Nanobody design against a bacterial DUF2283 domain-containing protein

Target sequence: MKITYDSQADALYIGLRDTQAHDNVDIEEGVSADLDTAGHVIGFEILDASKRLTPAELHSLHVENLTILPGDEAARVP

Starting nanobody, numbered sequentially along the chain: QVQLQESGGGLVQAGGSLRLSCAASGSDVSKYAMGWYRQAPGKEREQVAGITKTGTTVYADSVKGRFTISRDNDTVYLQMNSLKPEDTAVYYCAALKFFRSWSSNDADYWGQGTQVTVSS

Computed backbone of the complex, before any changes:
Amino acid sequence: MKITYDSQADALYIGLRDTQAHDNVDIEEGVSADLDTAGHVIGFEILDASKRLTPAELHSLHVENLTILPGDEAARVP
Amino acid sequence: QVQLQESGGGLVQAGGSLRLSCAASGSDVSKYAMGWYRQAPGKEREQVAGITKTGTTVYADSVKGRFTISRDNDTVYLQMNSLKPEDTAVYYCAALKFFRSWSSNDADYWGQGTQVTVSS
Repeated sequence: MKITYDSQADALYIGLRDTQAHDNVDIEEGVSADLDTAGHVIGFEILDASKRLTPAELHSLHVENLTILPGDEAARVP
Repeated sequence: QVQLQESGGGLVQAGGSLRLSCAASGSDVSKYAMGWYRQAPGKEREQVAGITKTGTTVYADSVKGRFTISRDNDTVYLQMNSLKPEDTAVYYCAALKFFRSWSSNDADYWGQGTQVTVSS
């Protein structure tokens, strides 16, 4: 899973799967889902992210209930 | 399908201004982010200016403060002020299904391009 923020465009992306997007559908104004060719959601685009989140919320990531296997380390975003 | 047609290119003296227009037709273009790209002879195509479907604008560092992108229904504009010889290129209007394609210097639909030539 990949999360990116473009500070110039104020656009947040949450990628669920690393597959090529085929289409995009609106959920609400400025919030949309990327779909694959079969119509399954593979990511979310959130525009105007700084108008929806505080600076602290926008620049932080908290991951809970991640299963950690021997020799594995969960991805951490500082 | 989205069809894009640029206009407004031409020859202008350094320090001058031009306004490019891009008429979009076909699908509901309000669902797309839009962008202007340019390609000078012998160079790779590069991003110039982009606008999200909610109106947020982005610019290449080389044009910040001189160029302004805007959109009005099915038309996208690029106002180019304080033009330099280095701005000489073919300018392309583009539509993006996914704004993150902007970061990859890519788009889903392209216009044919309009020549802008800035004389010294």

All structures and binding outcomes here were computed, and none was measured in an experiment.

Mutant 1. Changing T to M at position 52 (CDR2) and F to W at position 98 (CDR3) loosened the predicted hold relative to the starting design, the first incumbent. T52 had only grazed target A9 and L47, while F98 had rested against target A21 to N24 and D34. The mutant could not be placed reliably, and the added bulk may have fitted poorly at either position.

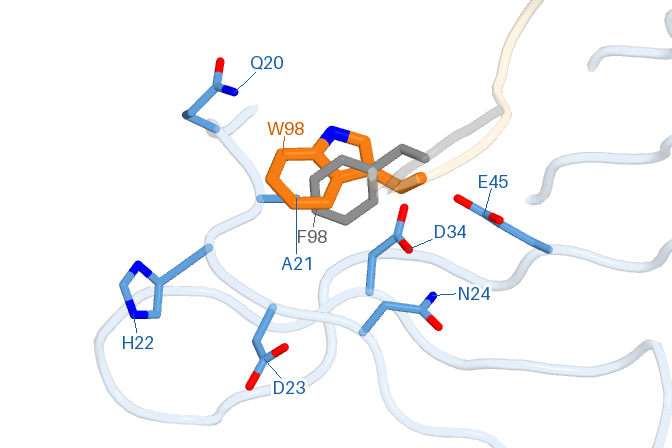
F to W at position 98 near target A21 to N24 and D34, with the old side chain gray, the new one orange and target residues blue. Dashes in these pictures mark polar contacts in a single prediction; some don't hold up in repeat predictions, and the text doesn't count them.

Mutant 2. With K to R at position 53, T to Y at 57, F to D at 99 and R to Q at 100, the nanobody was predicted to bind worse than the incumbent. K53 had formed a salt bridge with target D26, and R100 with target D34 and E45. No dependable pose emerged. Removing a positive charge and adding a negative one plausibly suited this acidic surface badly.

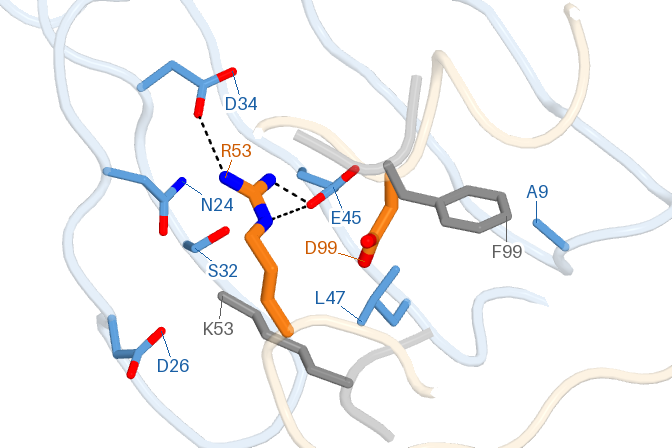
K to R at position 53 and F to D at 99, with target A9, N24, D26 and E45.

Mutant 3. Once T to W at position 52, T to K at 54, K to Y at 97 and F to K at 98 were introduced, the nanobody became a weaker predicted binder. T54 had hydrogen-bonded to target D48, and K97 to the backbone of target H22. These bonds and the broad contact of the F98 ring were all at stake, but the pose was too uncertain to show which mattered.

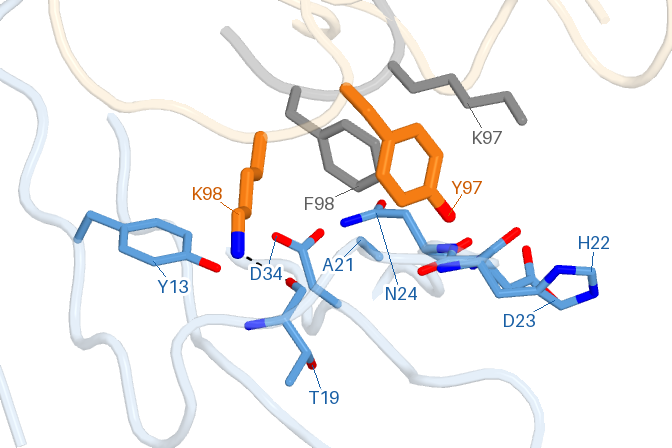
F to K at position 98 and K to Y at 97, with target A21 to N24 and D34.

Mutant 4. For T to I at position 52, K to E at 53 and F to D at 99, predicted binding was lower. The mutant had no trustworthy placement. One carboxylate replaced the lysine paired with target D26, and another replaced the ring against target A9, so charge repulsion was a reasonable suspect.

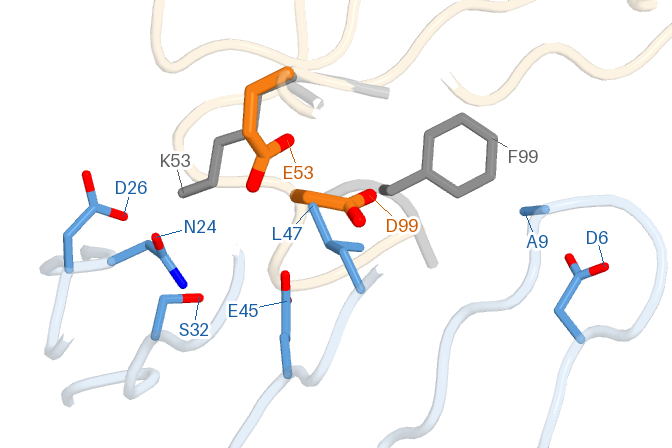
K to E at position 53 and F to D at 99, laid onto the incumbent's pose near target A9, D26 and E45.

Mutant 5. Changing K to L at position 53, T to L at 54 and K to S at 97 left the predicted hold looser. Leucines could in principle lie against target L47, as K53 and T54 had, but could not replace their polar bonds to target N24, D26 and D48. Serine also shortened the reach toward target H22. With the pose unresolved, these explanations remained inferences.

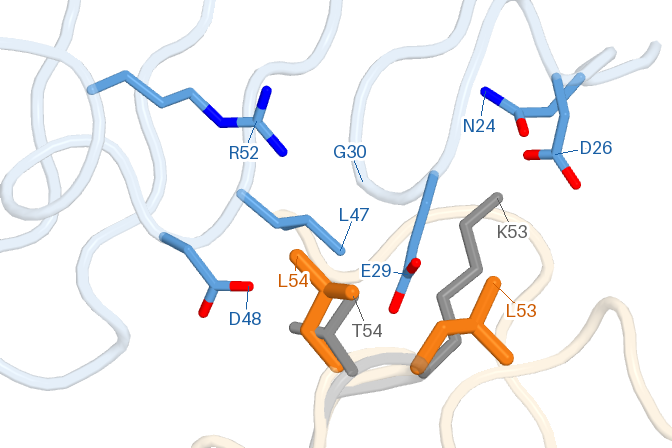
T to L at position 54 and K to L at 53, laid onto the incumbent's pose near target D26, L47 and D48.

Mutant 6. The variant with T to P at position 54, F to Y at 99 and R to N at 100 was expected to bind worse. Proline lacked the hydroxyl of T54, the partner of target D48, and would constrain CDR2, while asparagine could not retain the salt bridges of R100. No reliable complex was obtained to separate these effects.

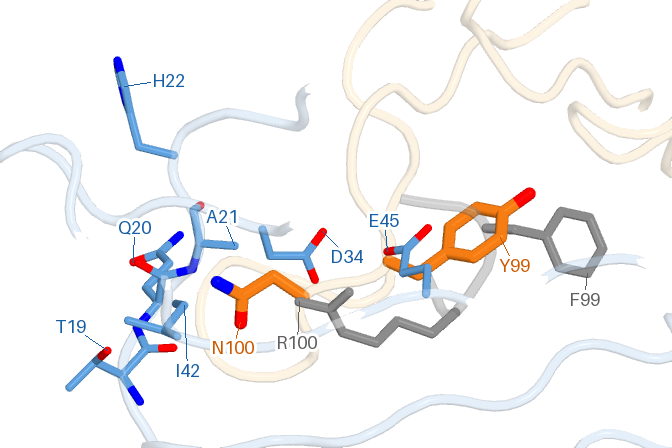
R to N at position 100 and F to Y at 99, laid onto the incumbent's pose near target H22, D34 and E45.

Mutant 7. With T to K at position 56, K to R at 97, R to T at 100 and S to L at 103, the nanobody became a tighter predicted binder and the new incumbent. K56 gave up threonine's hydrogen bond to target D48 and lay against target A9 and D10. R97 formed a salt bridge with target D23, where lysine had bonded to the H22 backbone. L103 reached target T4, whereas serine had only brushed D6, and the F99 backbone gained a hydrogen bond to target E45.

T100 still touched target Y13 but lacked the salt bridges to D34 and E45, so those were evidently dispensable in this combination. No single change could be credited.

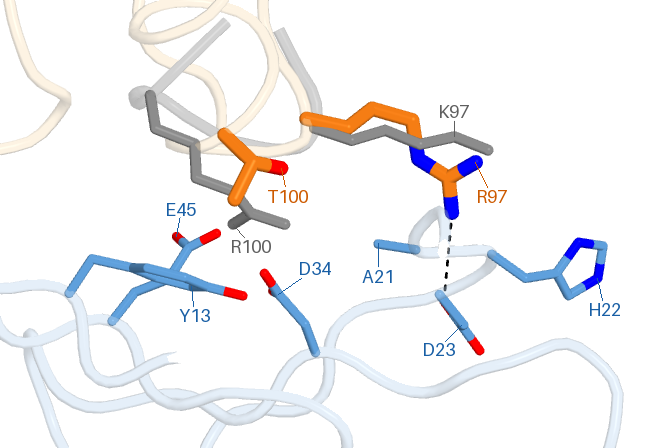
R to T at position 100 and K to R at 97, with target Y13, H22, D23, D34 and E45.

Mutant 8. For V to I at position 58, F to R at 98 and F to I at 99, predicted binding was much lower. V58 had sat against target Q8 and A9, F98 against target A21 to N24, and F99 against target D6, A9, A11 and E45. The mutant found no convincing pose. Losing both rings may have cost more packing than a positive charge could repay.

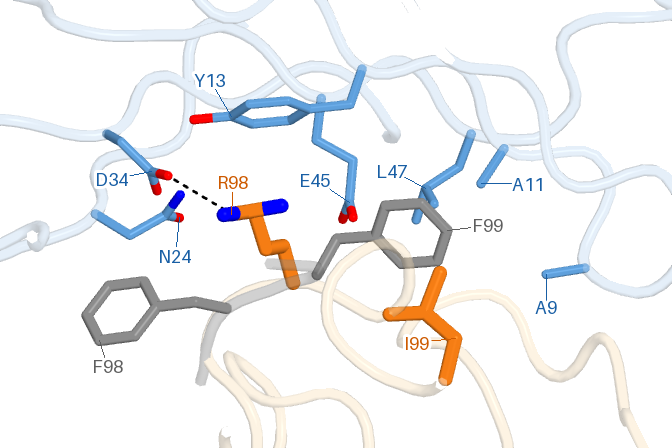
F to R at position 98 and F to I at 99, with target A9, A11, N24, D34 and E45.

Mutant 9. Changing Y to T at position 59 and F to Y at 99 loosened the predicted hold. Both positions kept their backbone hydrogen bonds, to target Q8 and E45 respectively. Y99, however, traded contact with target D6 and A9 for Y13, and binder L103 lost target T4. The extra hydroxyl may have disturbed how CDR3 sat.

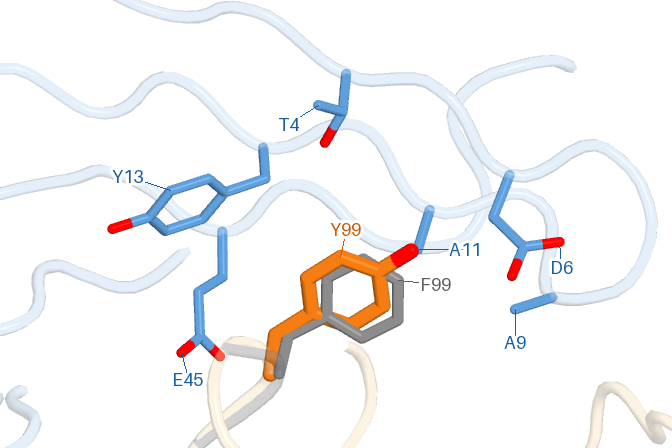
F to Y at position 99, with target D6, A9, A11, Y13 and E45.

Mutant 10. The variant with T to V at position 57 and F to V at 99 was predicted to bind better, and it became the incumbent. Position 57 still only skimmed target Q8. V99 retained contact with target A11 and E45, including the backbone hydrogen bond, while binder W102 now met target A9 and L103 met target D6. Both target residues had touched F99, suggesting that the smaller valine made room for its neighbors, although it was not tested alone.

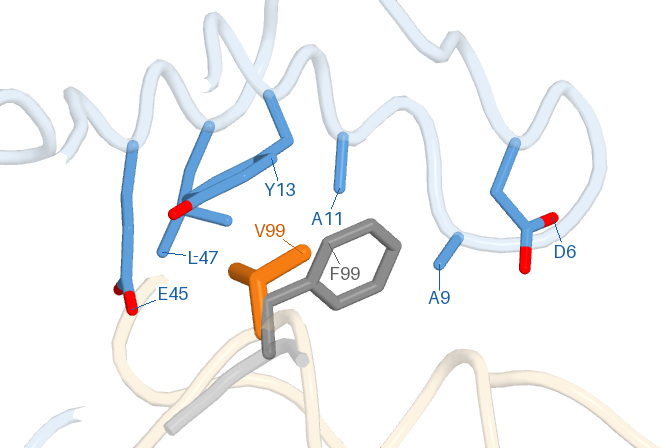
F to V at position 99, with target D6, A9, A11 and E45.

Mutant 11. Once T to L at position 54 and W to E at 102 were introduced, the nanobody became a far weaker predicted binder. Its placement was uncertain. Leucine could not supply the side-chain hydrogen bond to target D48, and glutamate replaced the large ring against target A9 with a negative charge near an acidic stretch. Either could have been responsible.

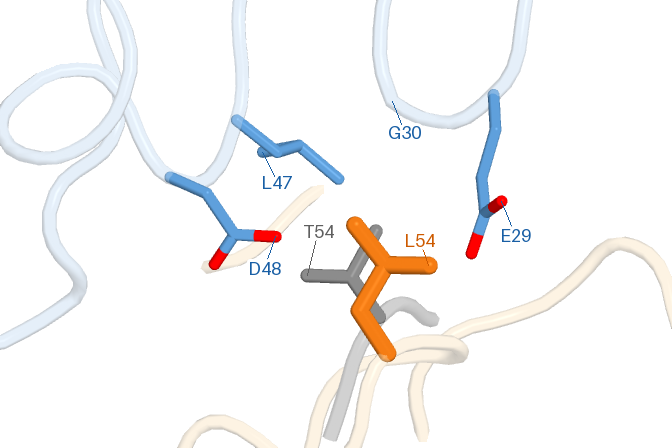
T to L at position 54, laid onto the incumbent's pose near target L47 and D48.

Mutant 12. For K to T at position 56, V to I at 99 and L to S at 103, predicted binding fell sharply. Two changes restored starting residues, removing the lysine against target A9 and the leucine against target T4 and D6. Isoleucine may also have crowded the spot beside target A11 and E45, but there was no credible pose to confirm this.

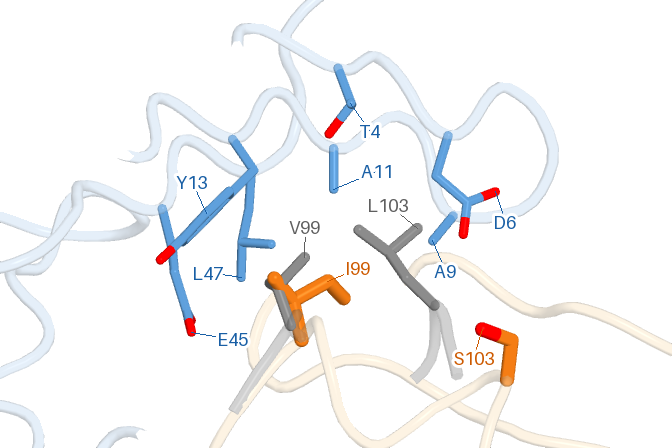
V to I at position 99 and L to S at 103, with target T4, D6, A11 and E45.

Mutant 13. Changing T to H at position 54, K to N at 56, V to H at 57 and T to K at 100 left the predicted hold much looser. The old residues had touched target L47 and D48, A9, Q8 and Y13, respectively. The complex could not be modelled with confidence, leaving the cause open. Restoring a positive charge at position 100 did not offset the other changes.

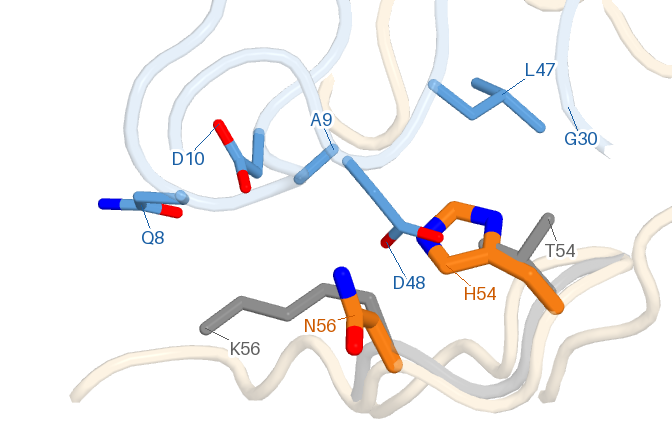
T to H at position 54 and K to N at 56, laid onto the incumbent's pose near target A9, D10, L47 and D48.

Mutant 14. With V to I at position 29 (CDR1), Y to L at 59 and L to F at 96, the nanobody was expected to bind better and took over as incumbent. None of these positions touched the target consistently before or after. Binder V99 gained contact with target Y13, while R97 lost its salt bridge to target D23 and bonded to the H22 backbone. The contacts did not explain the gain, which may have come from better support for the loops.

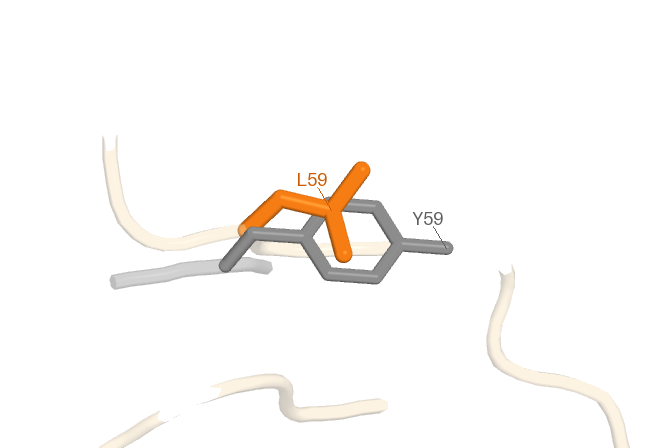
Y to L at position 59, with no target residue close enough to be drawn.

Mutant 15. Once K to T at position 56, R to K at 97, V to I at 99 and L to R at 103 were introduced, the nanobody became a much weaker predicted binder. T56 lost target D10, K97 lost the bond to the target H22 backbone, and I99 touched target L47 instead of Y13. R103 gained a salt bridge to target D6 and a hydrogen bond to Q8 but left T4. The new polar bonds apparently could not make up for the losses.

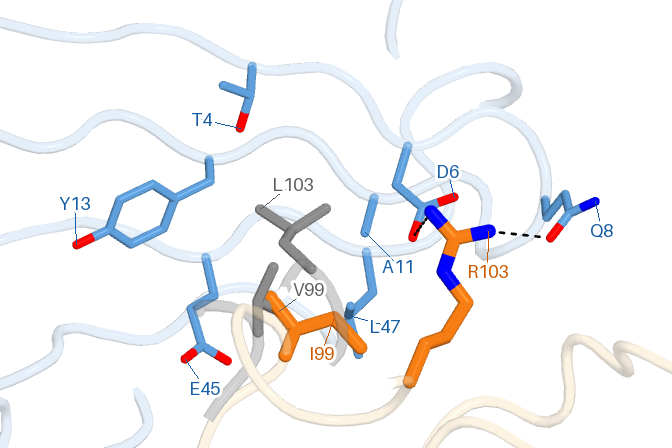
V to I at position 99 and L to R at 103, with target T4, D6, Q8, Y13 and L47.

Mutant 16. For K to R at position 53, V to I at 58 and T to S at 100, predicted binding was lower. I58 and S100 kept their predecessors' partners. R53 stayed against target L47 but exchanged the D26 salt bridge for a hydrogen bond to target S32. That exchange was a plausible cost, even though binder R97 regained its salt bridge to target D23.

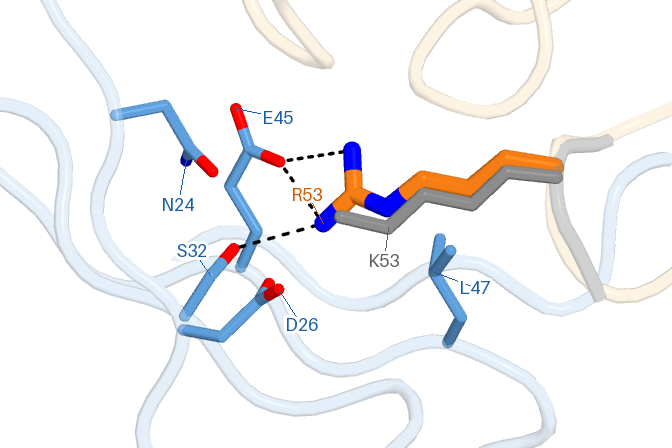
K to R at position 53, with target D26, S32 and L47.

Mutant 17. Changing T to S at position 54, T to L at 100 and L to I at 103 greatly loosened the predicted hold. All three kept their partners, including the hydrogen bond from position 54 to target D48, and only binder V99 lost a contact, with target Y13. So small a difference did not account for the drop, though side-chain shape may have mattered.

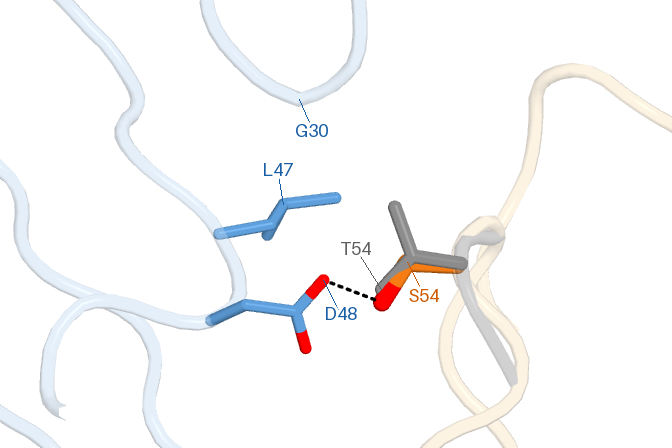
T to S at position 54, with target G30, L47 and D48.

Mutant 18. The variant with F to M at position 98 and L to M at 103 was predicted to bind far worse. M98 left target A21 to N24 for Y13, D34 and E45, while M103 lost target T4 and only grazed D6. Binder T100 gained a backbone hydrogen bond to target E45, but W102 lost its bond to target D6. Flexible methionines seemed to anchor CDR3 less well than the residues they replaced.

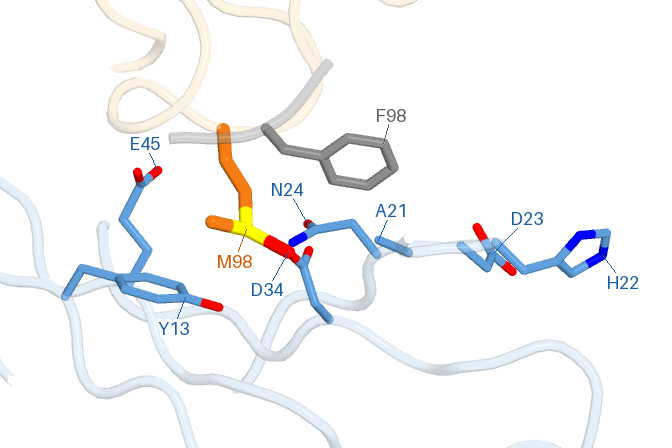
F to M at position 98, with target Y13, A21 to N24, D34 and E45.

The best design was mutant 14, which also carried the changes from mutants 7 and 10. Its predicted binding was far better than that of the starting design, and its interface was modelled with moderate confidence.

Final sequence: QVQLQESGGGLVQAGGSLRLSCAASGSDISKYAMGWYRQAPGKEREQVAGITKTGKVVLADSVKGRFTISRDNDTVYLQMNSLKPEDTAVYYCAAFRFVTSWLSNDADYWGQGTQVTVSS

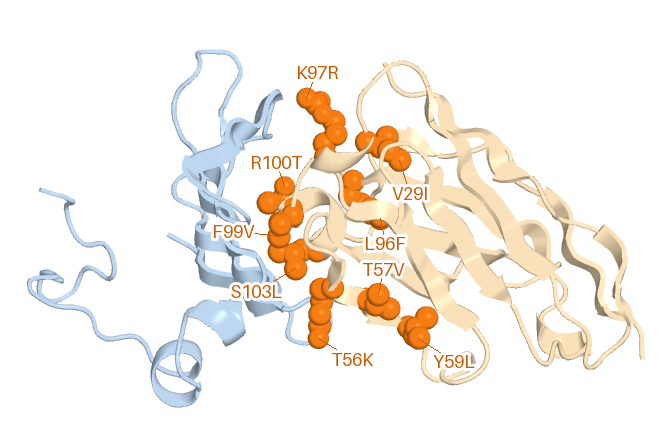
The final complex, with the target pale blue, the nanobody pale orange and side chains that differ from the start as orange spheres.

The predictions favored a binder that met this acidic target with well-fitted packing and a few positive charges, although every change was tested alongside others. In CDR2, they favored lysine at 53 for target D26 and L47, threonine at 54 for target L47 and D48, lysine at 56 beside target A9 and D10, and valine at 58 against target Q8 and A9.

In CDR3, they favored arginine at 97 near target H22 and a phenylalanine ring at 98 across target A21 to N24. The compact valine at 99 and threonine at 100 suited target Y13, with the backbone of 99 bonded to target E45. Tryptophan at 102 and leucine at 103 covered target T4, D6 and A9.

The predictions argued against acidic residues at binder positions 53, 99 and 102, bulkier residues at 52, isoleucine or tyrosine at 99, and replacing T54, F98 or L103. They also gave no reason to add salt bridges at the expense of fit, since two improved mutants had each given up at least one.